A binder at this site has to cover greasy side chains while also satisfying an aspartate, an arginine and the backbone groups of a helix end and its adjoining loop. Burying nonpolar surface is generally favorable, but burying a charge or a carbonyl without a partner is costly. The target is a heavy-metal-associated domain-containing protein from Nakamurella, possibly a single domain of it, and the binder is a 120-residue nanobody. All structures and binding effects here are computed predictions, with no experiment behind them.

Target sequence: MTQITSVPVLESFTTTFEVVGMTCSHCVGSVTGELTDTVLGVRNVQIDLASGEVIVVSAVPITESAATAAVEEAGYRLTPGSWR

Starting nanobody: EVQLVESGGGLVQAGGSLRLSCAASGFTSVRRTITWYRQAPGKEREWVAAIDHRGNTAYADSVKGRFTISRDNSKNTVYLQMNSLKPEDTAVYYCNVYEILSIYRNYEYWGQGTQVTVSS

Predicted structure:
């Protein structure tokens, strides 16, 4: 058994959606934290505050319902129809 | 030192069952996602099932309803119960652990693999 270095994961999924209401860097941290802590398999979250675009890298495909719940727990709203 | 030991593979007839185990030790964070992958000859490695530190699970469509992932925290072991096995399930099955220490410090560990062969 061998420890893998910090090299990126061999297989991953990328999911993109939009979140409404993020106006500051604290907002970004809250959304990132909820996605990472509550959505199975989330490995990395990238947020563009200006556009509200969120890109999630994960070990397995994530569901819109789980992402929506995480975003709502953080206090924001996932834009309907933005899931891609 | 981190250690992953897979076991439970073997030869079984179609329709049969096997339970794979992934015993994991030496980790410093409880925030870990354990994912079973498989790789058949001539194919790319694919995810099969995953379970996280909260107990949430996910399954690939090809195995839903037939495979169940579970965890025994007292033994630091994750299981993959495989029922209704088909010849197309024949593959080397790998346990993968993704350990989250911080948003910038994440580690991935792979087991050595265990062979599952389903005869028709």
């Amino acid at each position: 058994m061998t420890q893998i270095t910090s090299v990126p994961v061999l297989e991953s999924f990328t999911t993109t959606f939009e979140v409404v209401g993020m106006t500051c860097s604290h907002c970004v941290g809250s959304v990132t934290g909820e996605l990472t802590d509550t959505v199975l398999g989330v490995r990395n979250v990238q947020i563009d505050l200006a556009s509200g675009e969120v890109i999630v890298v994960s070990a397995v495909p994530i569901t819109e319902s789980a992402a929506t719940a995480a975003v709502e727990e953080a206090g924001y709203r996932l834009t309907p129809g933005s899931w891609r | 030192e981190v250690q992953l030991v897979e076991s439970g593979g073997g030869l079984v007839q179609a329709g049969g069952s096997l339970r794979l185990s992934c015993a994991a030790s030496g980790f410093t964070s409880v925030r870990r996602t354990i994912t079973w992958y498989r790789q058949a000859p001539g194919k790319e490695r694919e995810w099969v099932a995953a379970i996280d530190h909260r107990g949430n699970t996910a399954y690939a469509d090809s195995v839903k309803g037939r495979f169940t992932i579970s965890r025994d925290n007292s033994k630091n072991t994750v299981y993959l119960q495989m029922n209704s096995l088909k010849p197309e399930d024949t593959a080397v099955y790998y346990c993968n652990v993704y350990e989250i220490l911080s948003i910038y410090r994440n580690y991935e560990y792979w087991g050595q693999g265990t062979q599952v062969t389903v005869s028709s």

Residues are numbered sequentially along each chain, not by an antibody scheme. Substitutions are always in the binder, and target residues are marked as such. Each variant is built on and compared with the incumbent, the best design so far.

In the starting model, R31 of CDR1 forms a salt bridge with target D37. In CDR2, R54 reaches target D37 and T38, while D52 and N56 lie against target L40. In CDR3, Y98 rests on target R43 and E108 on target V9. From the framework, W47 covers target F13, V60 and P61, and V5 touches target M1.

R54N, in CDR2, is predicted to strengthen binding. The arginine hydrogen-bonds to the backbone of target D37 and leans on target T38. Asparagine gives up the T38 contact but keeps the hydrogen bond, and neighboring H53 gains one to the same residue's backbone. A short amide seems sufficient at this helix end. The variant becomes the incumbent.

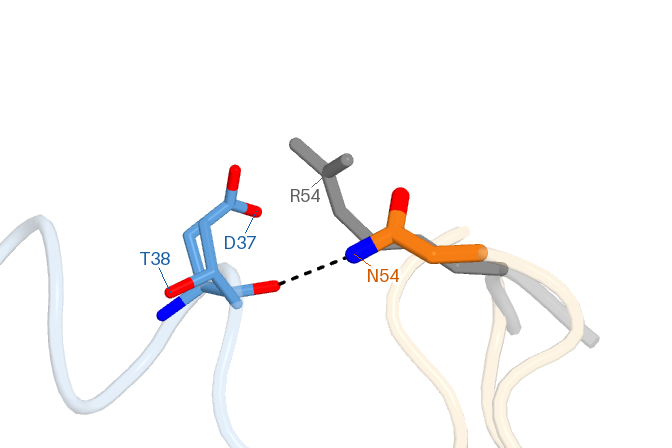
R54N beside target D37 and T38, with the old side chain in gray, the new one in orange and target residues in blue. Each close-up shows one of several predicted models, with close polar atoms joined by dashes; the text counts only contacts that most of the models share.

T33A/D52W/N96R is predicted to weaken binding sharply, and the variant has no reliable placement on the target. In the incumbent, T33 of CDR1 grazes target L40 and G41, D52 sits against L40, and N96 of CDR3 hydrogen-bonds to target R43. Tryptophan may crowd the loop and arginine may repel R43, but the effects cannot be separated.

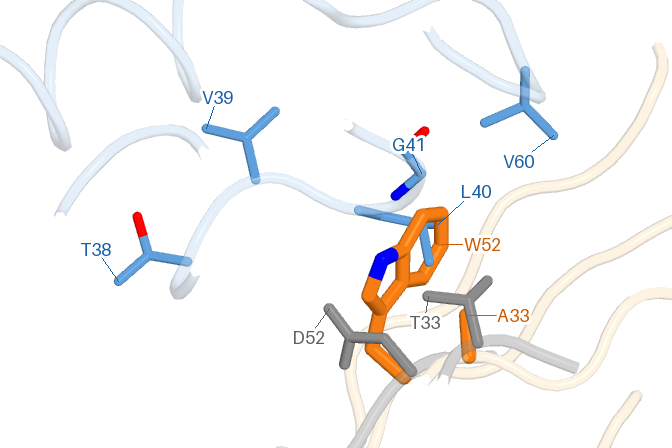
D52W and T33A, laid onto the earlier design's pose, with target T38, L40 and G41.

A large weakening of binding is also predicted for I51T/D52Y/N54I, all in CDR2. No trustworthy complex emerges. I51 only brushes target L40, whereas D52 is in firm contact with it and N54 bonds to the backbone of target D37. Isoleucine has no side-chain donor to replace the amide, and tyrosine needs much more room than aspartate, so either could contribute.

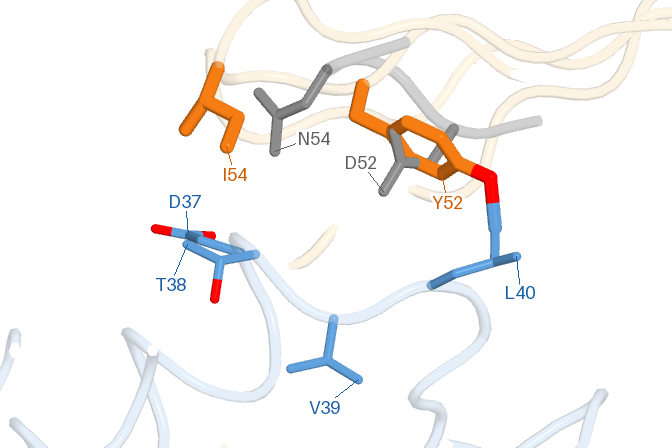
D52Y and N54I near target D37, T38 and L40.

With D52Y/N56Y/E108H, predicted binding is much weaker and the docking is uncertain. Besides the D52 contact with target L40, this alters two polar links in the incumbent: a hydrogen bond from N56 to the backbone of target T38, and a salt bridge from E108 to target R43. Histidine lacks the negative charge, and two rings may overfill the CDR2 face.

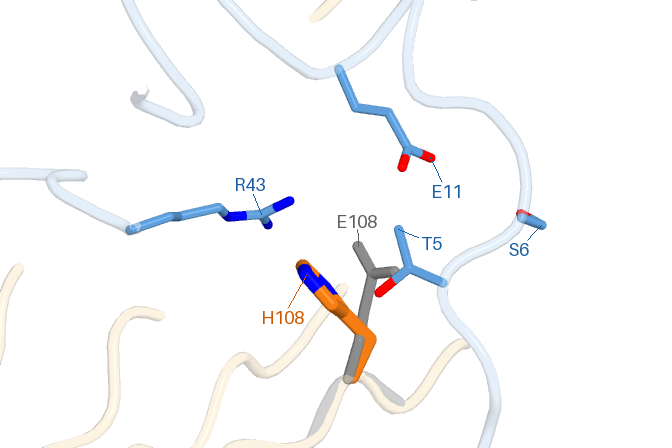
E108H, laid onto the earlier design's pose, with target T5, S6, E11 and R43.

Y98R alone is predicted to weaken binding severely. The CDR3 tyrosine lies against target R43, and with arginine there the model cannot place the nanobody with confidence. An aromatic ring is a good surface for an arginine side chain, whereas a second positive charge probably repels it.

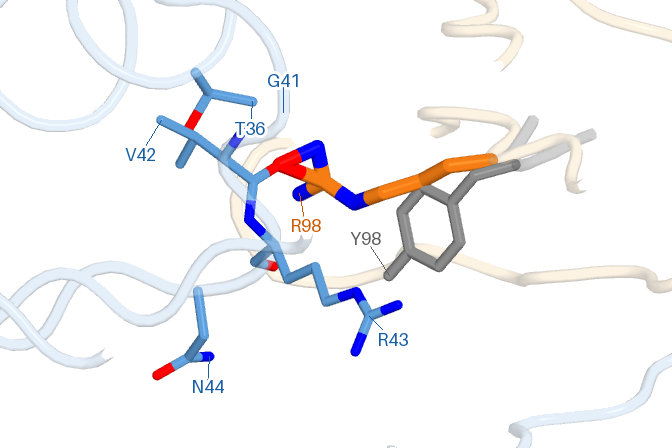
Y98R near target G41, V42 and R43.

T57I/I103P is predicted to strengthen binding. Position 57 in CDR2 only skims target L40 before and after. In CDR3, I103 has no lasting contact, but proline settles against target G33, where the lack of a side chain leaves the helix surface open to a compact ring. That makes proline the likelier contributor, though neither substitution is tested alone. Both are carried forward.

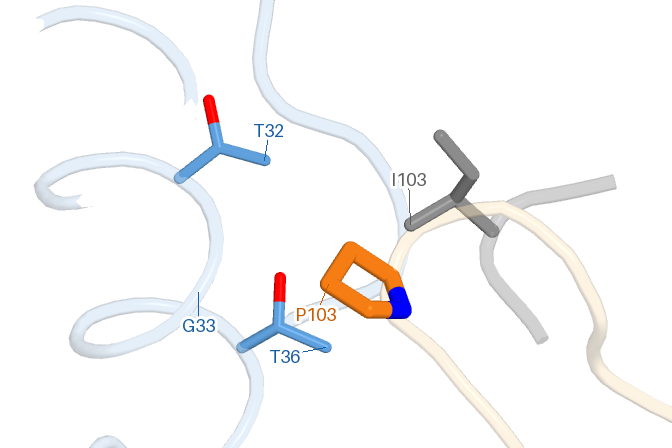
I103P beside target T32, G33 and T36.

For N56F/Y98P, the prediction is far weaker binding, with no dependable pose. In the incumbent, N56 bonds to the backbone of target T38 and touches target L40, while Y98 both rests on target R43 and bonds to its backbone. Neither new side chain can form a hydrogen bond, and proline may also distort the base of CDR3.

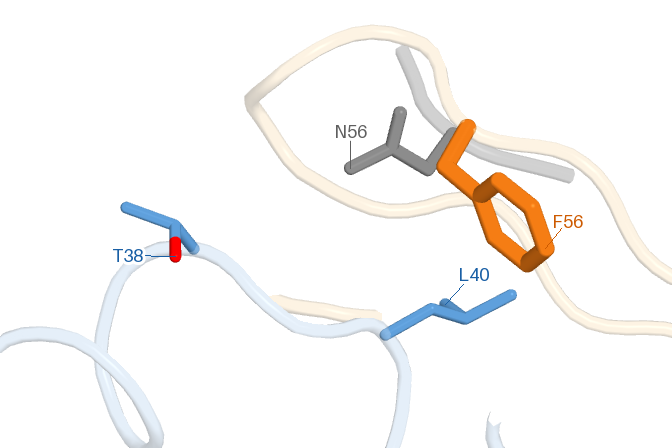
N56F, laid onto the earlier design's pose, with target T38 and L40.

D52L/P103M/Y104A is predicted to weaken binding greatly, again leaving the complex undefined. It replaces the aspartate against target L40, the proline on target G33 and a CDR3 tyrosine that lightly touches target G29 and T32. Leucine looks like a natural partner for L40, but any benefit is hidden by the combined changes.

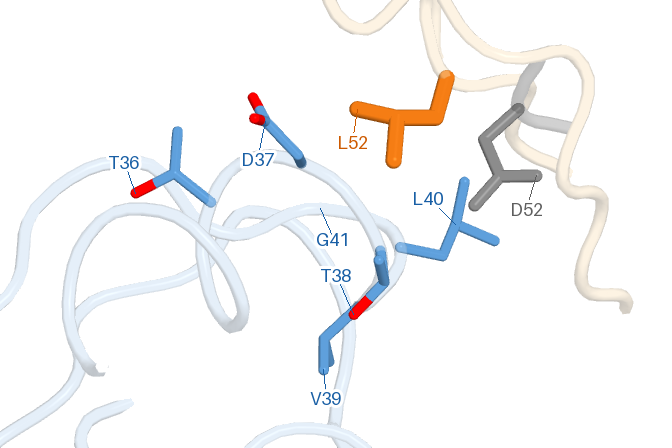
D52L among target D37, T38, L40 and G41.

I57F leaves predicted binding essentially unchanged. Both side chains make only glancing contact with target L40, so the extra ring apparently finds little to bury. The incumbent keeps I57.

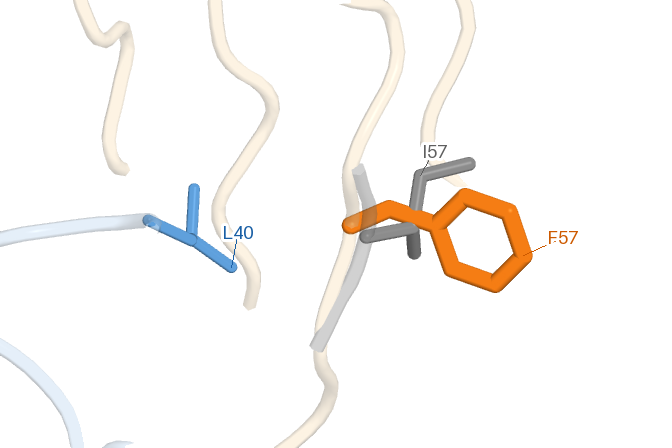
I57F beside target L40.

Y98K is predicted to weaken binding by a wide margin. The tyrosine's contact with target R43 and its hydrogen bond to that residue's backbone give way to an unreliable model. As with Y98R, a flexible cation seems a poor replacement for a ring beside an arginine.

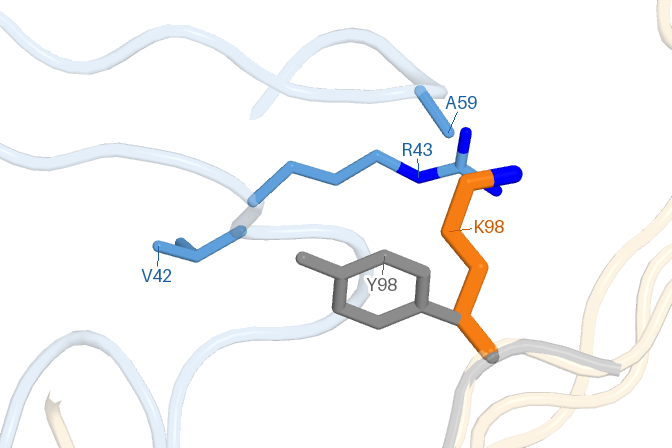
Y98K, laid onto the earlier design's pose, with target V42, R43 and A59.

T33Q/I34T/A58G/Y98K is predicted to weaken binding, though less drastically. Here lysine lies along target R43 and bonds to the backbone of both that residue and target V42. Q33 turns a faint touch into a hydrogen bond with the backbone of target G41, and framework Y37 gains a bond to R43 as N96 loses one. Position 34 stays out of contact and position 58 remains marginal to target L40. The companions appear to offset part of the lysine's cost, but the incumbent stands.

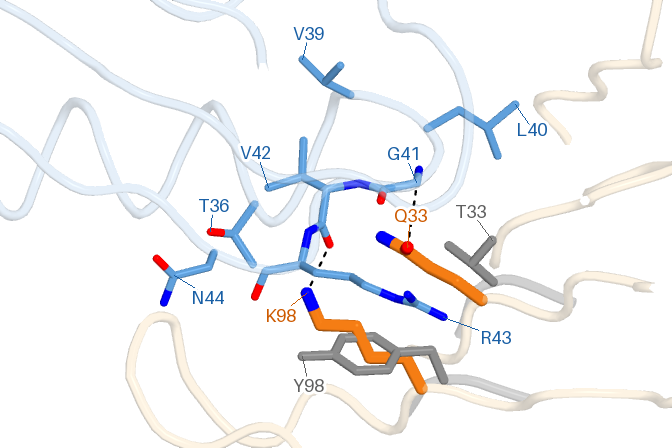
Y98K and T33Q near target G41, V42 and R43.

Binding is predicted to strengthen with T33D/H53S/N106G/E108D, and the nanobody shifts on the target. D33 hydrogen-bonds to the backbone of target G41, which threonine only grazed, and the shorter D108 retains the salt bridge with target R43. S53 gives up the histidine's bonds to target D37, while R31 gains one to that residue's backbone. Position 106 in CDR3 has no steady contact either way. Framework W110 picks up target V7, and Y98 loses its bond to the R43 backbone. The credit belongs to the set, which becomes the incumbent.

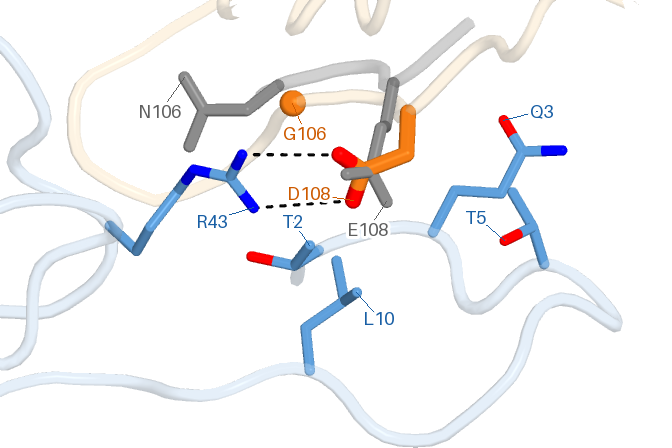
E108D and N106G with target Q3, T5, L10 and R43.

Y107R makes no appreciable difference to predicted binding. Neither side chain at this CDR3 position holds a contact with the target, which fits its tolerance of so different a residue. The substitution is not adopted on its own.

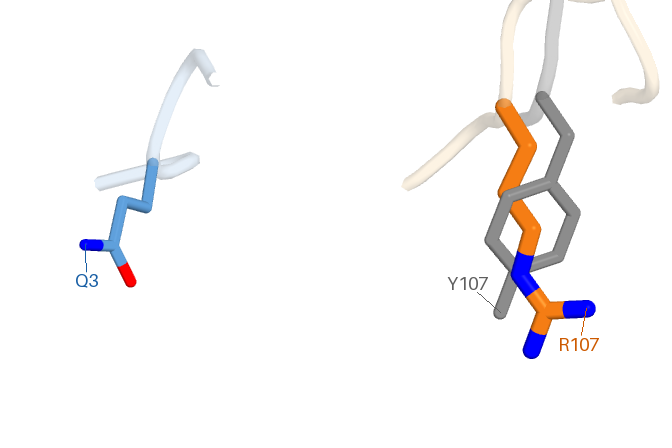
Y107R near target Q3.

R32N/I34T/Y107R is predicted to strengthen binding, and all three substitutions pass into the incumbent. None of these positions has a persistent target contact before or after, yet the P103 backbone gains a hydrogen bond to target T36. Since Y107R alone is neutral, the CDR1 changes are probably involved, perhaps through loop shape. Direct contacts do not explain the gain.

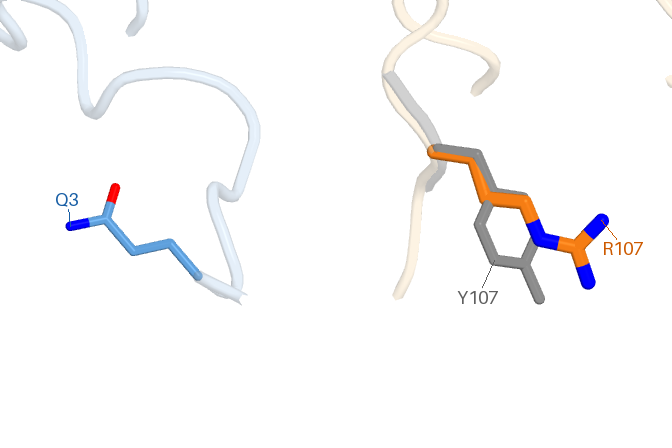
Y107R, from the triple substitution, near target Q3.

D33E/T35S/Y98F is predicted to weaken binding heavily, and no convincing pose is found. In the incumbent, D33 lies against target L40 and bonds to the backbone of target G41, T35 just reaches target V60, and Y98 rests on target R43. Each change is conservative, so the fit may depend on the acid's length or the tyrosine's hydroxyl, but no single cause is isolated.

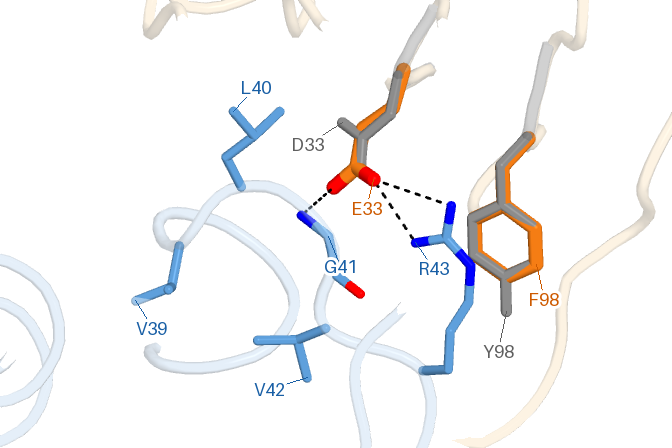
D33E and Y98F near target L40, G41 and R43.

On this incumbent, Y98K is predicted to weaken binding substantially. The complex remains defined, and lysine both takes over the tyrosine's contact with target R43 and bonds to its backbone. However, D33 loses its bond to target G41, and R31 trades its bond to the backbone of target D37 for a salt bridge. A new hydrogen bond apparently does not repay losing the ring and bringing like charges together.

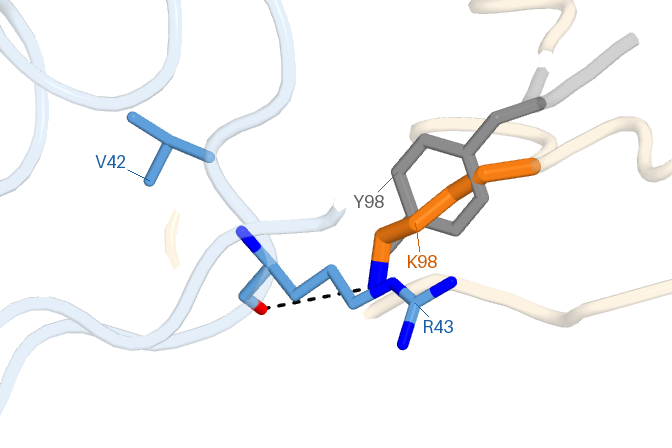
Y98K beside target V42 and R43.

Much weaker binding is predicted for D52F/N56K/P103Y, whose position on the target is unresolved. It replaces both D52 and N56 against target L40, including the amide that bonds to the backbone of target T38. It also removes the proline that fits against target T32 and G33 and bonds through its backbone to target T36. All three replacements are larger, so crowding is plausible.

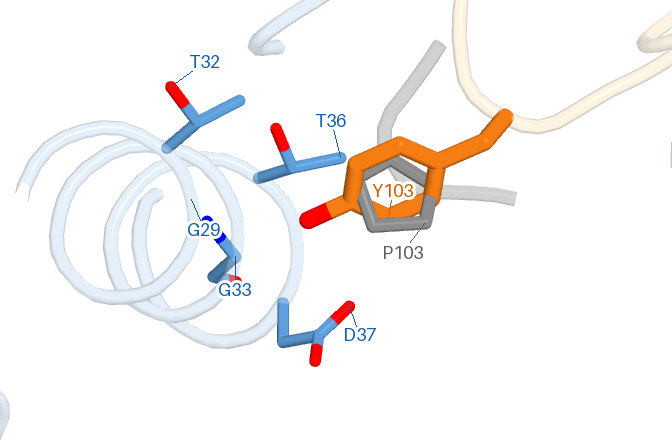
P103Y beside target T32, G33 and T36.

Predicted binding holds about level with D52N. Asparagine preserves the contact with target L40 and adds a hydrogen bond to the backbone of target T38, while N56 loses touch with L40. The charge at position 52 thus seems dispensable when size and polarity are kept. The incumbent retains aspartate.

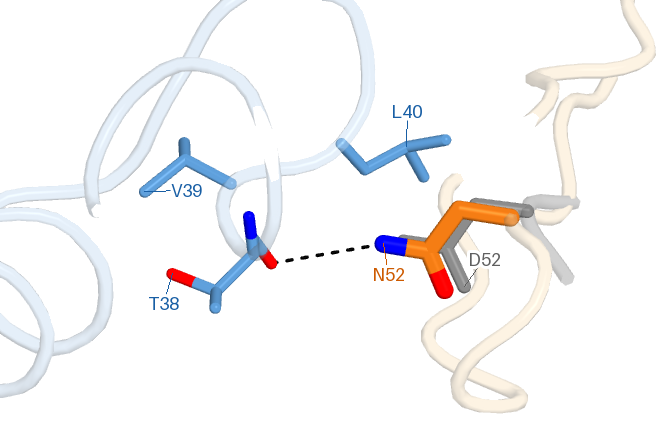
D52N beside target T38, V39 and L40.

N32L is predicted to weaken binding. Neither residue makes a steady target contact, but both CDR1 neighbors change. D33 loses its bond to the backbone of target G41, and R31 exchanges its close fit and backbone bond with target D37 for a salt bridge. Position 32 may therefore help set the loop's shape, with leucine suiting it less well than asparagine.

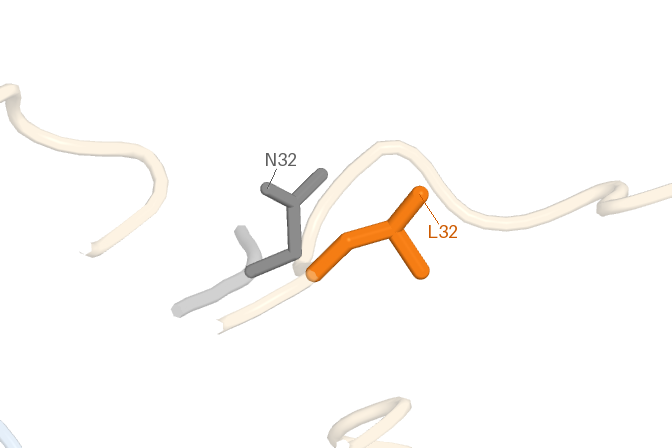
N32L, with no target residue close enough to be drawn.

The best design overall is the incumbent reached with R32N/I34T/Y107R. It differs from the start by R32N/T33D/I34T/H53S/R54N/T57I/I103P/N106G/Y107R/E108D, has a confidently modeled interface, and is predicted to bind far more strongly.

Final nanobody: EVQLVESGGGLVQAGGSLRLSCAASGFTSVRNDTTWYRQAPGKEREWVAAIDSNGNIAYADSVKGRFTISRDNSKNTVYLQMNSLKPEDTAVYYCNVYEILSPYRGRDYWGQGTQVTVSS

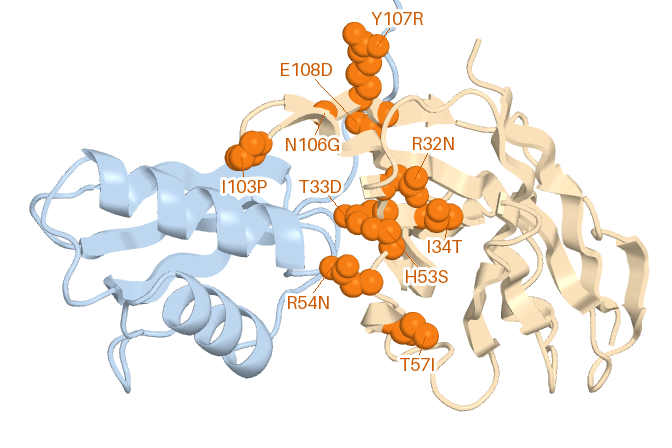
The whole final complex, with the target in pale blue, the binder in pale orange and side chains that differ from the start as orange spheres.

The predictions favor a binder that meets the target's helix end and loop with mostly short, polar side chains. N54 bonds to the backbone of target D37, N56 to that of T38 and D33 to that of G41, while the longer R31 reaches the backbone of T36 and D37. Target L40 is enclosed by the binder's D33, A50, D52 and N56, with aspartate or asparagine serving equally at position 52.

Around target R43, the favored arrangement is tyrosine at 98, a hydrogen-bonding asparagine at 96 and an acid at 108. Proline at 103 fits the target helix at T32, G33 and T36, with Y104 alongside. The framework supplies broad nonpolar cover, with W47 on target F13, V60 and P61, and Y37, R45 and W110 on target L10, although these positions are never varied. Binder positions 57 and 107 tolerate the alternatives tried.

The clearest thing to avoid is a positive charge at binder position 98, and leucine at 32 is also disfavored despite making no steady contact. Every variant with a bulky or greasy residue at 52, or a larger one at 56, is predicted to bind far more weakly, though always alongside other substitutions.